# Edits to a minibinder against prolyl aminopeptidase

The target was prolyl aminopeptidase.

Target sequence: MPTFTASDGTRLAYHLRGAGDPVVVLPGGPMRAADYLGDLGGLGAHHRLVLLDLRGTGDSAVPADPATYRCDRLVDDVEALRVHLGLERMDLLGHSAGGSLAMLYAARHPRRVARLALITATPWALGMPATTEDRLAAARLRSGEPWFDEAFALFRRWLAGEGDFDPRIMPFFYGRWDGPAAAHSARDEEQSNDEAAERYGSEGAYDPPATRAALAALKAPVLVLAGGLDGGPRPALARRAAAVFGRAEVVVQPGAGHYPWLDDPEWFARRTAAFFAGA

Starting minibinder sequence: MSEEEELVEELREVVERLAEEHEVDLEDYGVDDEEFEAALRFFRRYLGLPPDASPEELLAKFPSEEEFLEAFRDFLFFFKNGGFYVLKRRKLR

Backbone model:
Amino acid sequence: MPTFTASDGTRLAYHLRGAGDPVVVLPGGPMRAADYLGDLGGLGAHHRLVLLDLRGTGDSAVPADPATYRCDRLVDDVEALRVHLGLERMDLLGHSAGGSLAMLYAARHPRRVARLALITATPWALGMPATTEDRLAAARLRSGEPWFDEAFALFRRWLAGEGDFDPRIMPFFYGRWDGPAAAHSARDEEQSNDEAAERYGSEGAYDPPATRAALAALKAPVLVLAGGLDGGPRPALARRAAAVFGRAEVVVQPGAGHYPWLDDPEWFARRTAAFFAGA
Amino acid sequence: MSEEEELVEELREVVERLAEEHEVDLEDYGVDDEEFEAALRFFRRYLGLPPDASPEELLAKFPSEEEFLEAFRDFLFFFKNGGFYVLKRRKLR
């Protein structure tokens, strides 16, 4: 797999999916290896997806200094990738926690961003975290599901800080809880670096007033895609995040959870491909 | 109201009093009342303390009230900015 060297000497890996004009893709988790993104529901049919393994994840090396796991420090890795790829400007996609990294990148390097897609992006960088009520409101949308009663009782208790997380809660994060969703969910622990994730959003990672001011001036078109069943973010939160940008379009994918390309791959790939094509 | 709920409320009152005494602004993190109590429960567990731990037992984990407040403030930032996802995966010791 291809690699490049970060500014501090850490060797970072990325993975290529599909063909065409490149789209740099930043994974979420935080700090989950990029393999969970697959080909984003077939977006690779029209674009060369460049899936970055963030430092300490997947095939990327562990950095000497764990302070460099903090989200604001990862911006330099994204810039090193751009330079390595020879791109004057890049199409950038951030999923979930990777959306906050993408926003910090765009705030620091606005002229290097051609188009920015924020996919069920957690807008921590903007000072807009999802609330417990947001998560419970999304969960209540699932009251017709056969797993709801048991999972909801567990979810409420866990959100209140009572007891350990129970895997029976995981269906709330997916628009459809089927075999592929369960398999996707089961790989989370092995694909994630918890030490790195603990530092990703630690003190100093974000400066929301500065980031909002910088992004208000961003000239690049922005797509903010929310899942209609997602609790982090809910569509309303995604709309508030989008309002920060001068050129943002908000799209809600009905029936989608936190991983929209799994819930309706054709819809997702078509919508995101249209965005990157200029439509 | 459970015995744990009463202890969390007592802990909340202690934390708020100490923050005021030491001029530490906990409101910067934008946590509502329910989230604040959840953060206290998670913080106690993060420190390895049982659900019936007293405020005194929690404070004893730190050399000073100032270091306690700094640690809790850092925890609130973490909790609000993605710590929920980390706590989902990690079993607390």
């Amino acid at each position: 797999m291809p690699t490049f060297t970060a500014s501090d000497g850490t060797r970072l890996a990325y993975h290529l999916r599909g063909a065409g004009d490149p789209v740099v893709v930043l994974p979420g988790g935080p700090m989950r290896a990029a393999d969970y993104l697959g080909d984003l529901g077939g977006l690779g049919a029209h674009h060369r997806l460049v899936l970055l393994d963030l430092r300490g994840t997947g095939d990327s090396a562990v950095p000497a200094d764990p302070a460099t796991y903090r989200c604001d420090r990862l911006v330099d890795d994204v810039e090193a990738l751009r330079v390595h790829l020879g791109l004057e400007r890049m199409d950038l996609l951030g999923h979930s926690a990777g959306g906050s990294l993408a926003m910090l990148y765009a705030a620091r390097h606005p002229r290097r961003v051609a188009r920015l897609a924020l996919i069920t992006a957690t807008p921590w960088a903007l000072g807009m975290p999802a609330t417990t009520e947001d998560r419970l409101a999304a969960a209540r949308l699932r009251s017709g599901e056969p797993w709801f009663d048991e999972a909801f009782a567990l979810f409420r208790r866990w959100l209140a800080g009572e007891g350990d997380f129970d895997p029976r809660i995981m269906p709330f994060f997916y628009g459809r809880w089927d075999g592929p969703a369960a398999a996707h969910s089961a790989r989370d622990e092995e694909q994630s670096n918890d030490e790195a994730a603990e530092r990703y959003g630690s003190e100093g990672a974000y400066d929301p007033p500065a980031t909002r001011a910088a992004l208000a001036a961003l000239k690049a078109p922005v797509l903010v895609l929310a899942g209609g069943l997602d609790g982090g973010p809910r569509p309303a939160l995604a709309r508030r995040a989008a309002a920060v940008f001068g050129r943002a379009e908000v799209v809600v994918q009905p029936g989608a959870g936190h991983y929209p390309w799994l819930d309706d791959p054709e819809w997702f790939a078509r919508r995101t491909a249209a965005f990157f094509a200029g439509a | 109201m459970s015995e744990e709920e009463e202890l969390v409320e007592e802990l909340r009152e202690v934390v708020e009093r100490l923050a005021e005494e030491h001029e530490v602004d906990l409101e910067d993190y934008g946590v509502d009342d329910e989230e604040f109590e959840a953060a206290l429960r998670f913080f106690r567990r993060y420190l390895g303390l049982p659900p019936d731990a007293s405020p005194e037992e929690l404070l004893a984990k730190f050399p000073s009230e100032e270091e306690f407040l700094e640690a809790f403030r850092d925890f609130l930032f973490f909790f609000k900015n993605g710590g929920f996802y980390v706590l989902k995966r990690r079993k607390l010791r």

All structures and binding outcomes were computed predictions, and none was confirmed by experiment.

## p.Ala38Gln and p.Arg89Lys

The starting design served as the first reference. Its Ala38, in helix 2, rested on target Ala160. Its Arg89, in helix 5, formed salt bridges with target Asp188 and Asp194, touched Ser192 and hydrogen-bonded to the Pro30 backbone. With both replaced, the variant was far less likely to bind, by the model. It could not be placed reliably on the target, and neither edit could be singled out.

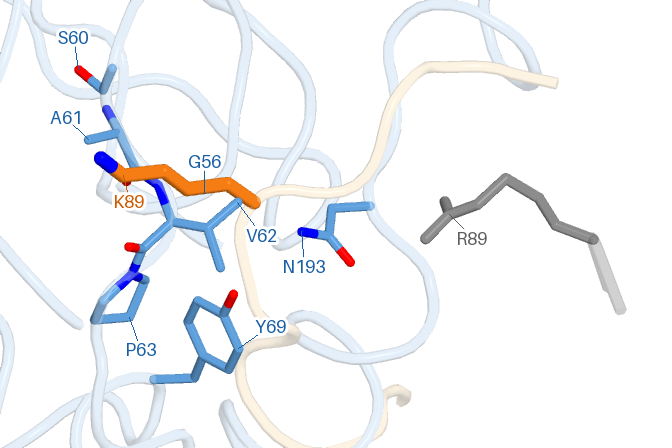
The p.Arg89Lys edit, overlaid on the reference pose, with the old side chain in gray, the new one in orange and target residues including Ser60, Tyr69 and Asn193 in blue. Here and below, any dashes link polar atoms that lie close in one sampled model; some don't hold up in repeat predictions, and the text doesn't count them.

## p.Lys88Met

Binder Lys88, in helix 5, lay against target Trp158 and Phe165 and formed a salt bridge with Asp188. Methionine was predicted to improve binding, and this variant became the reference. Met88 gave up the salt bridge, kept both aromatic contacts and added target Phe173. A flexible nonpolar chain probably suited this aromatic cluster better than a charged one.

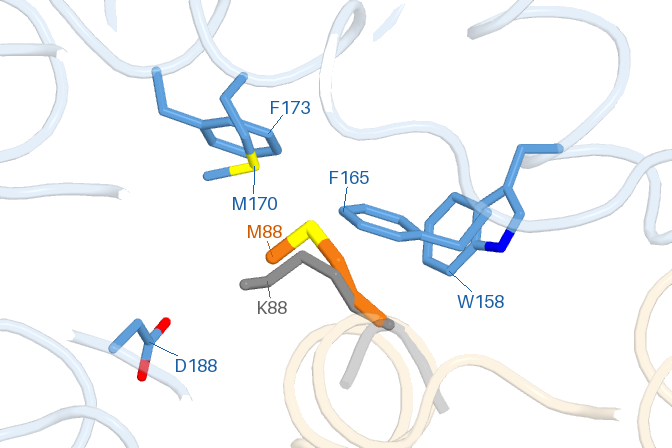
The p.Lys88Met edit with target Trp158, Phe165, Met170, Phe173 and Asp188.

## p.Lys80Met and p.Val86Pro

Binder Lys80, in helix 4, touched target Pro129, while Val86, in helix 5, touched target Ala197. Predicted affinity fell sharply, and the edits were dropped. Both contacts survived, Pro86 also reached target Glu198, and binder Tyr85 met target Gly29 and Pro30. However, binder Arg89 lost its hydrogen bonds to the backbone of those last two residues. Proline, which lacks a backbone amide hydrogen, may have distorted helix 5, although it was not tested alone.

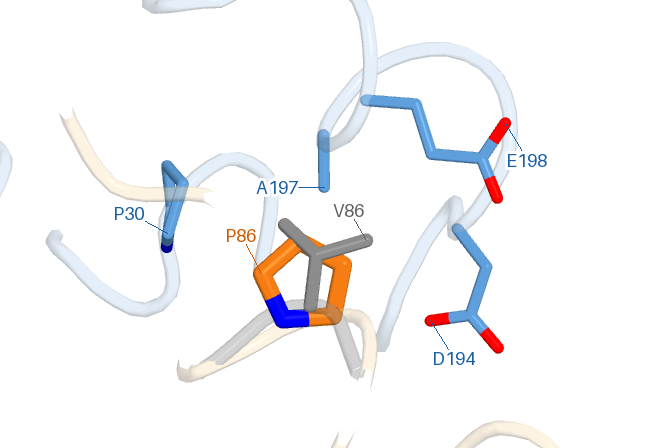
The p.Val86Pro edit with target Pro30, Asp194, Ala197 and Glu198.

## p.Ala19Val

Ala19, in binder helix 1, had no consistent contact with the target. Predicted affinity was essentially unchanged with valine, and the reference stood. Val19 also made no lasting contact, which probably explained why its extra bulk mattered little.

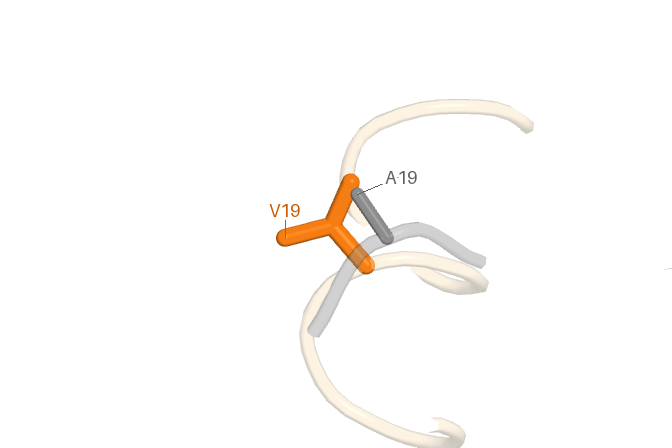
The p.Ala19Val edit, with no target residue near enough to be drawn.

## p.Phe84His and p.Leu92Gln

Phe84, in binder helix 5, nestled against target Arg135, Trp158 and Leu159, whereas binder Leu92, in a loop, had no regular partner. The variant was predicted to bind far more weakly and was discarded. His84 retained only Trp158, and Gln92 found no stable contact. Binder Arg41 also lost its hydrogen bond to target Ala160 and its salt bridge with Glu162. The smaller, more polar ring plausibly covered the patch less well, but the edits were not separated.

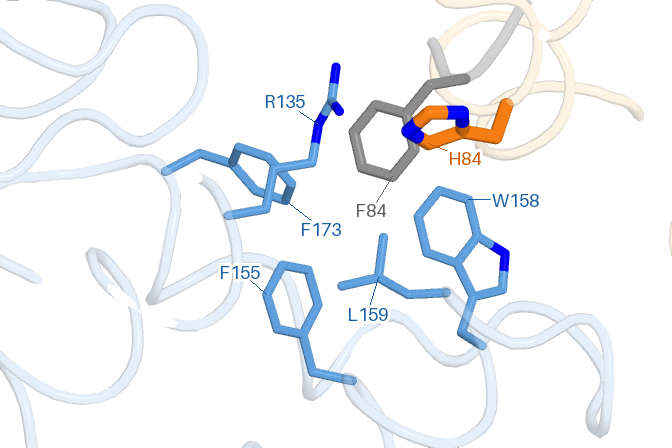
The p.Phe84His edit with target residues including Arg135, Trp158 and Leu159.

## p.Arg45Lys and p.Asn81Asp

In binder helix 2, Arg45 hydrogen-bonded to the target Gly163 backbone and paired with Asp164. Asn81, in a binder loop, touched target Trp124 and Tyr206. The edits were predicted to impair binding severely and were not kept. Lys45 bonded to the backbone of target Gly161 and Gly163 but lacked the salt bridge. Asp81 kept its neighbors and added a backbone hydrogen bond to Trp124, while binder Phe77 lost contact with Tyr206. Either the missing charge pair or a new charge beside aromatic rings could have been responsible.

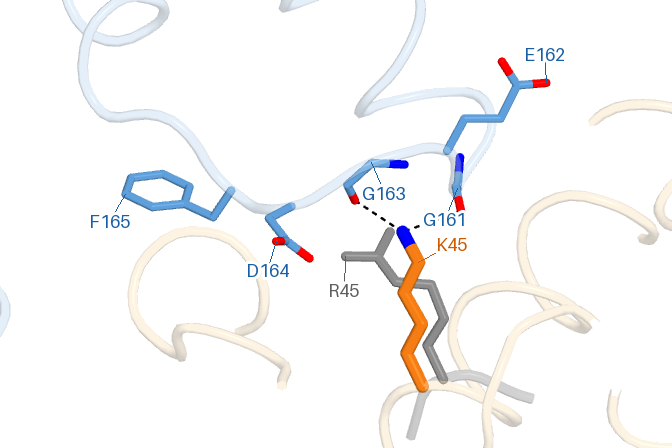
The p.Arg45Lys edit with the target stretch from Gly161 to Phe165.

## p.Phe42Tyr and p.Tyr85Ile

Binder Phe42, in helix 2, sat against target Trp158 and Gly161. Binder Tyr85, in helix 5, contacted target Thr122 and Trp124 and hydrogen-bonded to the Gly232 backbone. By the model, the variant was much less likely to bind, so the reference was retained. Tyr42 still touched Gly161 and bonded to the Trp158 backbone, but Ile85 only grazed target Gly29. Isoleucine probably lacked the reach of tyrosine, though both edits may have contributed.

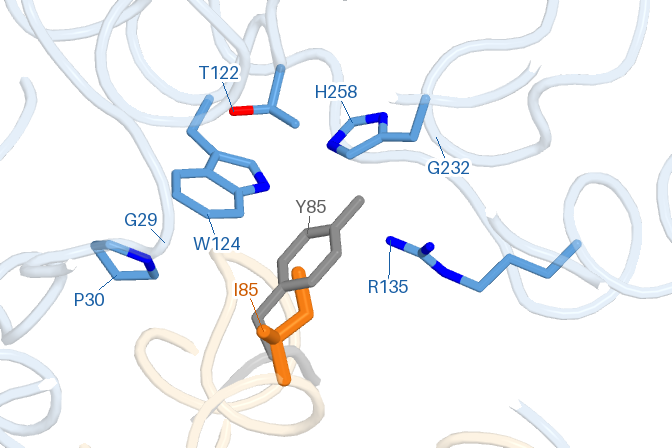
The p.Tyr85Ile edit with target residues including Gly29, Thr122, Trp124 and Gly232.

## p.Ala38Ser and p.Arg90Tyr

Binder Ala38 contacted target Ala160, and Arg90, in helix 5, touched target Asp194 and formed a salt bridge with Glu198. Predicted affinity fell steeply, and neither edit was kept. No dependable binding arrangement emerged. Removing a positive charge beside acidic residues was a plausible cost, but it could not be distinguished from the effect of serine.

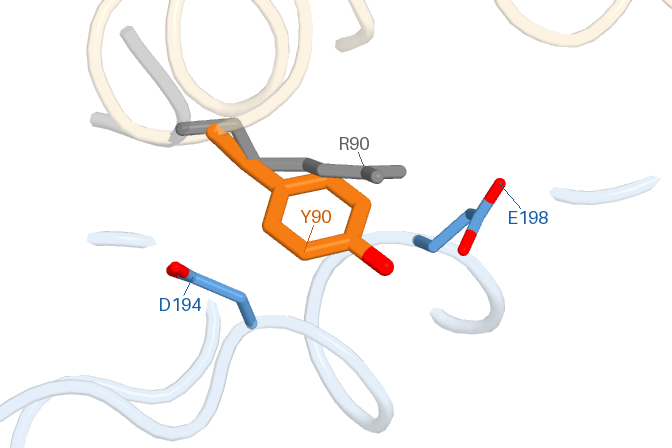
The p.Arg90Tyr edit with target Asp194 and Glu198.

## p.Glu35Leu

Glu35, in binder helix 2, hydrogen-bonded to the backbone of target Thr132. Leucine alone made the design far less likely to bind, by the model, and was rejected. The predicted complex was too uncertain to assign contacts. A leucine side chain cannot form hydrogen bonds, and the position may have favored a polar or acidic residue.

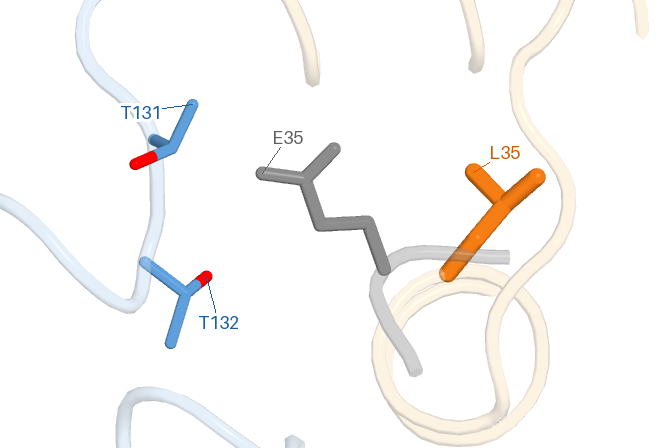
The p.Glu35Leu edit, overlaid on the reference pose, with target Thr131 and Thr132.

## p.Asp74Asn and p.Phe77Tyr

Both edits lay in binder helix 4. Asp74 sat near the like charge of target Glu203, and Phe77 covered target Gly201, Ser202, Glu203 and Tyr206. The variant was predicted to bind more tightly and became the reference, with Met88 retained. Asn74 only brushed Glu203, which gained a salt bridge with binder Arg73. Tyr77 still covered Gly201 to Glu203 and hydrogen-bonded to the Tyr206 backbone. Relief of repulsion, the added hydroxyl or both could have accounted for the gain.

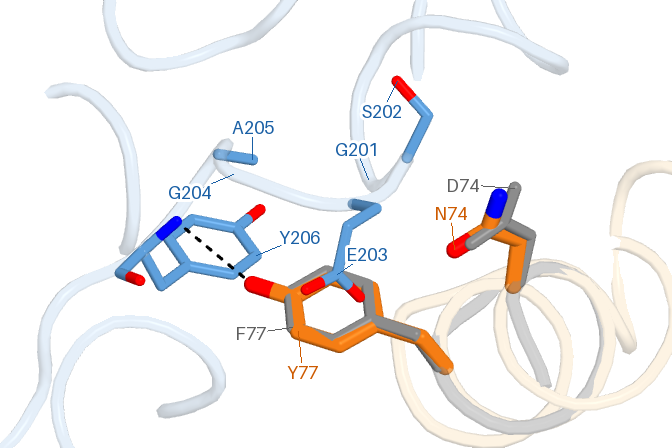
The p.Asp74Asn and p.Phe77Tyr edits with the target stretch from Gly201 to Tyr206.

## p.Phe42Tyr

Binder Phe42, which lay against target Trp158 and Gly161, was now edited alone. Predicted affinity fell, and phenylalanine was retained. Tyr42 kept the Gly161 contact but replaced packing against Trp158 with hydrogen bonds to it. Those bonds may not have repaid the cost of removing water from a hydroxyl and losing nonpolar contact.

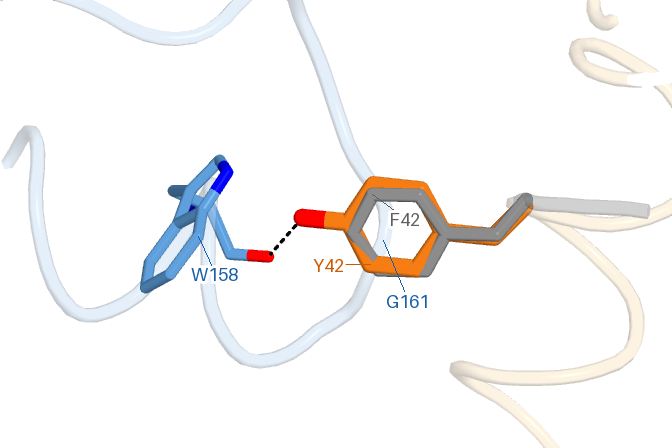
The p.Phe42Tyr edit with target Trp158 and Gly161.

## p.Tyr85Leu and p.Leu92Tyr

In this reference, binder Tyr85 made only glancing contact with target Gly29, Trp124, Phe173 and Gly232, while binder Leu92 rested on target Phe165. The pair was predicted to impair binding greatly and was set aside. The variant had no reliable placement on the target. As with isoleucine, losing the ring at position 85 may have mattered, but its light contacts did not explain so large a loss, and Tyr92 could have contributed.

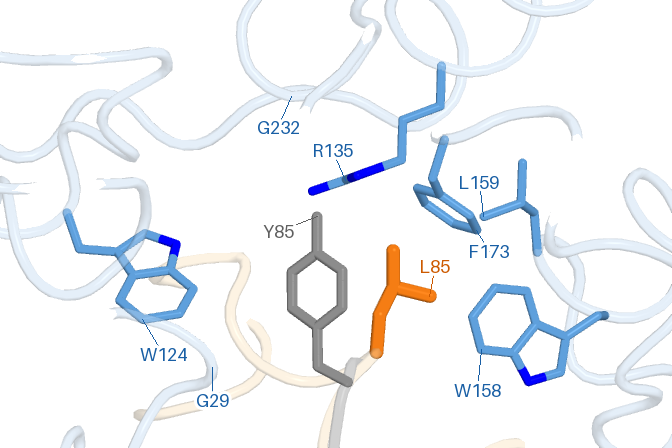
The p.Tyr85Leu edit with target residues including Gly29, Trp124, Phe173 and Gly232.

## p.Ala38Met and p.Val86Tyr

Binder Ala38 faced target Ala160, and binder Val86 fitted against target Ala197 and Glu198. The variant was much less likely to bind, by the model, and was not carried forward. Its position on the target remained uncertain. Both edits enlarged small interface residues, so crowding at either site was a possible cause.

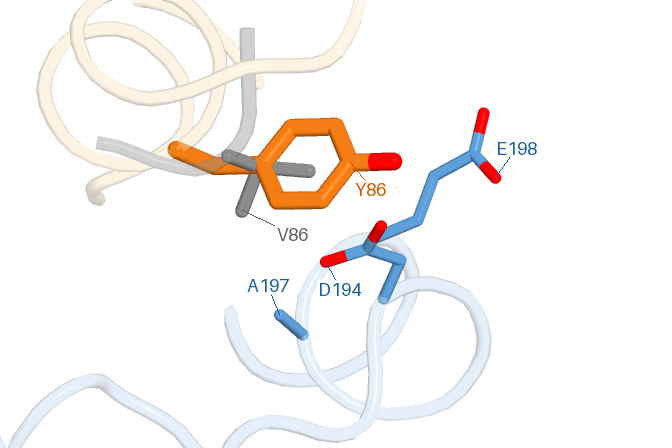
The p.Val86Tyr edit with target Asp194, Ala197 and Glu198.

## p.Arg41Met

Arg41, in binder helix 2, hydrogen-bonded to the target Ala160 backbone, lay along Gly161 and Glu162, and formed a salt bridge with Glu162. The methionine variant was predicted to bind more weakly, so arginine stayed. Met41 touched only Gly161, and binder Glu4 now lay close to the like charge of target Glu162. This target loop appeared to favor a positively charged hydrogen-bond donor.

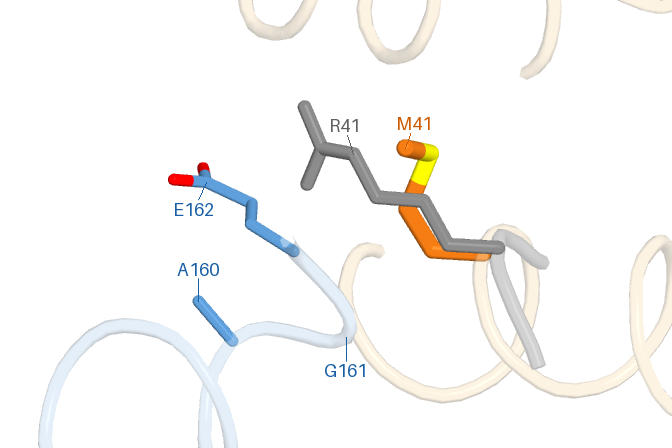
The p.Arg41Met edit with target Ala160, Gly161 and Glu162.

## p.Ala19Val and p.Asn74Arg

Binder Ala19 still lacked a consistent target contact, and binder Asn74 only skimmed target Glu203. Predicted affinity rose, and both edits entered the reference. Val19 gained no stable partner, Arg74 touched Glu203 only lightly, and binder Glu35 lost its hydrogen bond to target Thr132, so the contacts did not explain the gain. Because valine alone had earlier made little difference, Arg74 was the likelier contributor, perhaps through longer-range attraction to Glu203.

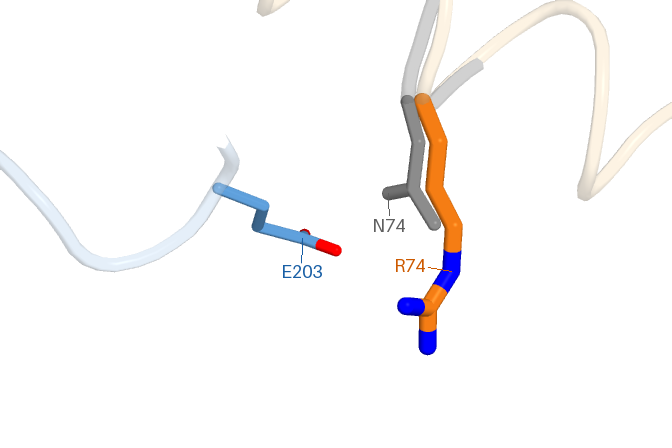
The p.Asn74Arg edit with target Glu203.

## p.Ala38Glu

Binder Ala38, still against target Ala160, was replaced on its own. Glutamate was predicted to impair binding severely and was not adopted. Glu38 hydrogen-bonded to target Thr132 instead. Binder Arg41 touched Ala160 but lost its hydrogen bond there, along with its packing against target Gly161 and Glu162. The larger, charged side chain probably disturbed the fit of helix 2. A preference for a small nonpolar residue also agreed with the glutamine, serine and methionine variants, although each carried a second edit.

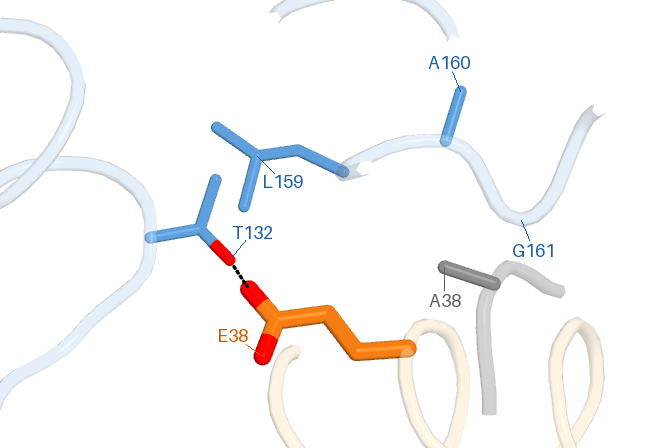
The p.Ala38Glu edit with target Thr132, Leu159, Ala160 and Gly161.

## Final design: p.Ala19Val, p.Asp74Arg, p.Phe77Tyr and p.Lys88Met

The best design carried these four changes from the start. It was predicted to bind far more tightly than the starting design, and its interface was modelled with confidence.

Final sequence: MSEEEELVEELREVVERLVEEHEVDLEDYGVDDEEFEAALRFFRRYLGLPPDASPEELLAKFPSEEEFLEAFRRFLYFFKNGGFYVLMRRKLR

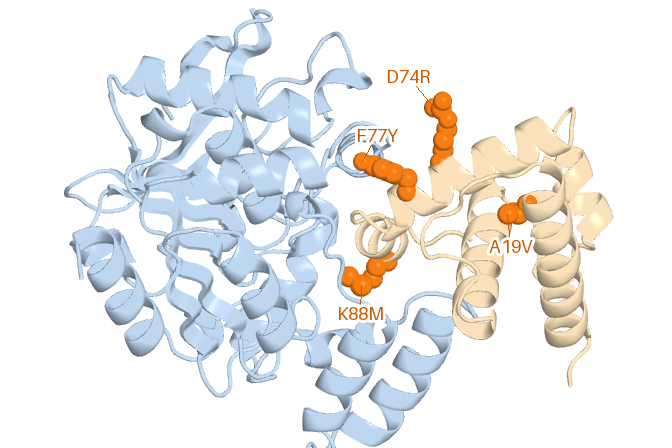
The final complex, with the target in pale blue, the binder in pale orange and side chains that differ from the start as orange spheres.

## What the predictions favored

Binder helices 2, 4 and 5 carried the interface. Around target Trp158, the predictions favored nonpolar binder side chains: Phe42, Phe84 and Met88, the last also reaching target Phe165 and Phe173. Acidic target residues were best met by binder arginines, with Arg41 at Glu162, Arg45 at Asp164, Arg89 at Asp194 and Arg90 at Glu198. Near target Glu203, the favored combination was a neutral or, apparently better, positive residue at binder position 74, with Tyr77 bonding to the target backbone. The best design also kept compact Ala38 and Val86, aromatic Tyr85 and polar Glu35, although the Glu35 hydrogen bond was dispensable.

Single edits argued against leucine at binder position 35, glutamate at 38, methionine at 41 and tyrosine at 42; at 38 and 42, predicted affinity fell despite new hydrogen bonds. Paired edits gave less certain grounds for avoiding lysine at 45 or 89, histidine at 84, aliphatic residues at 85, proline or a bulky ring at 86, and loss of the positive charge at 90.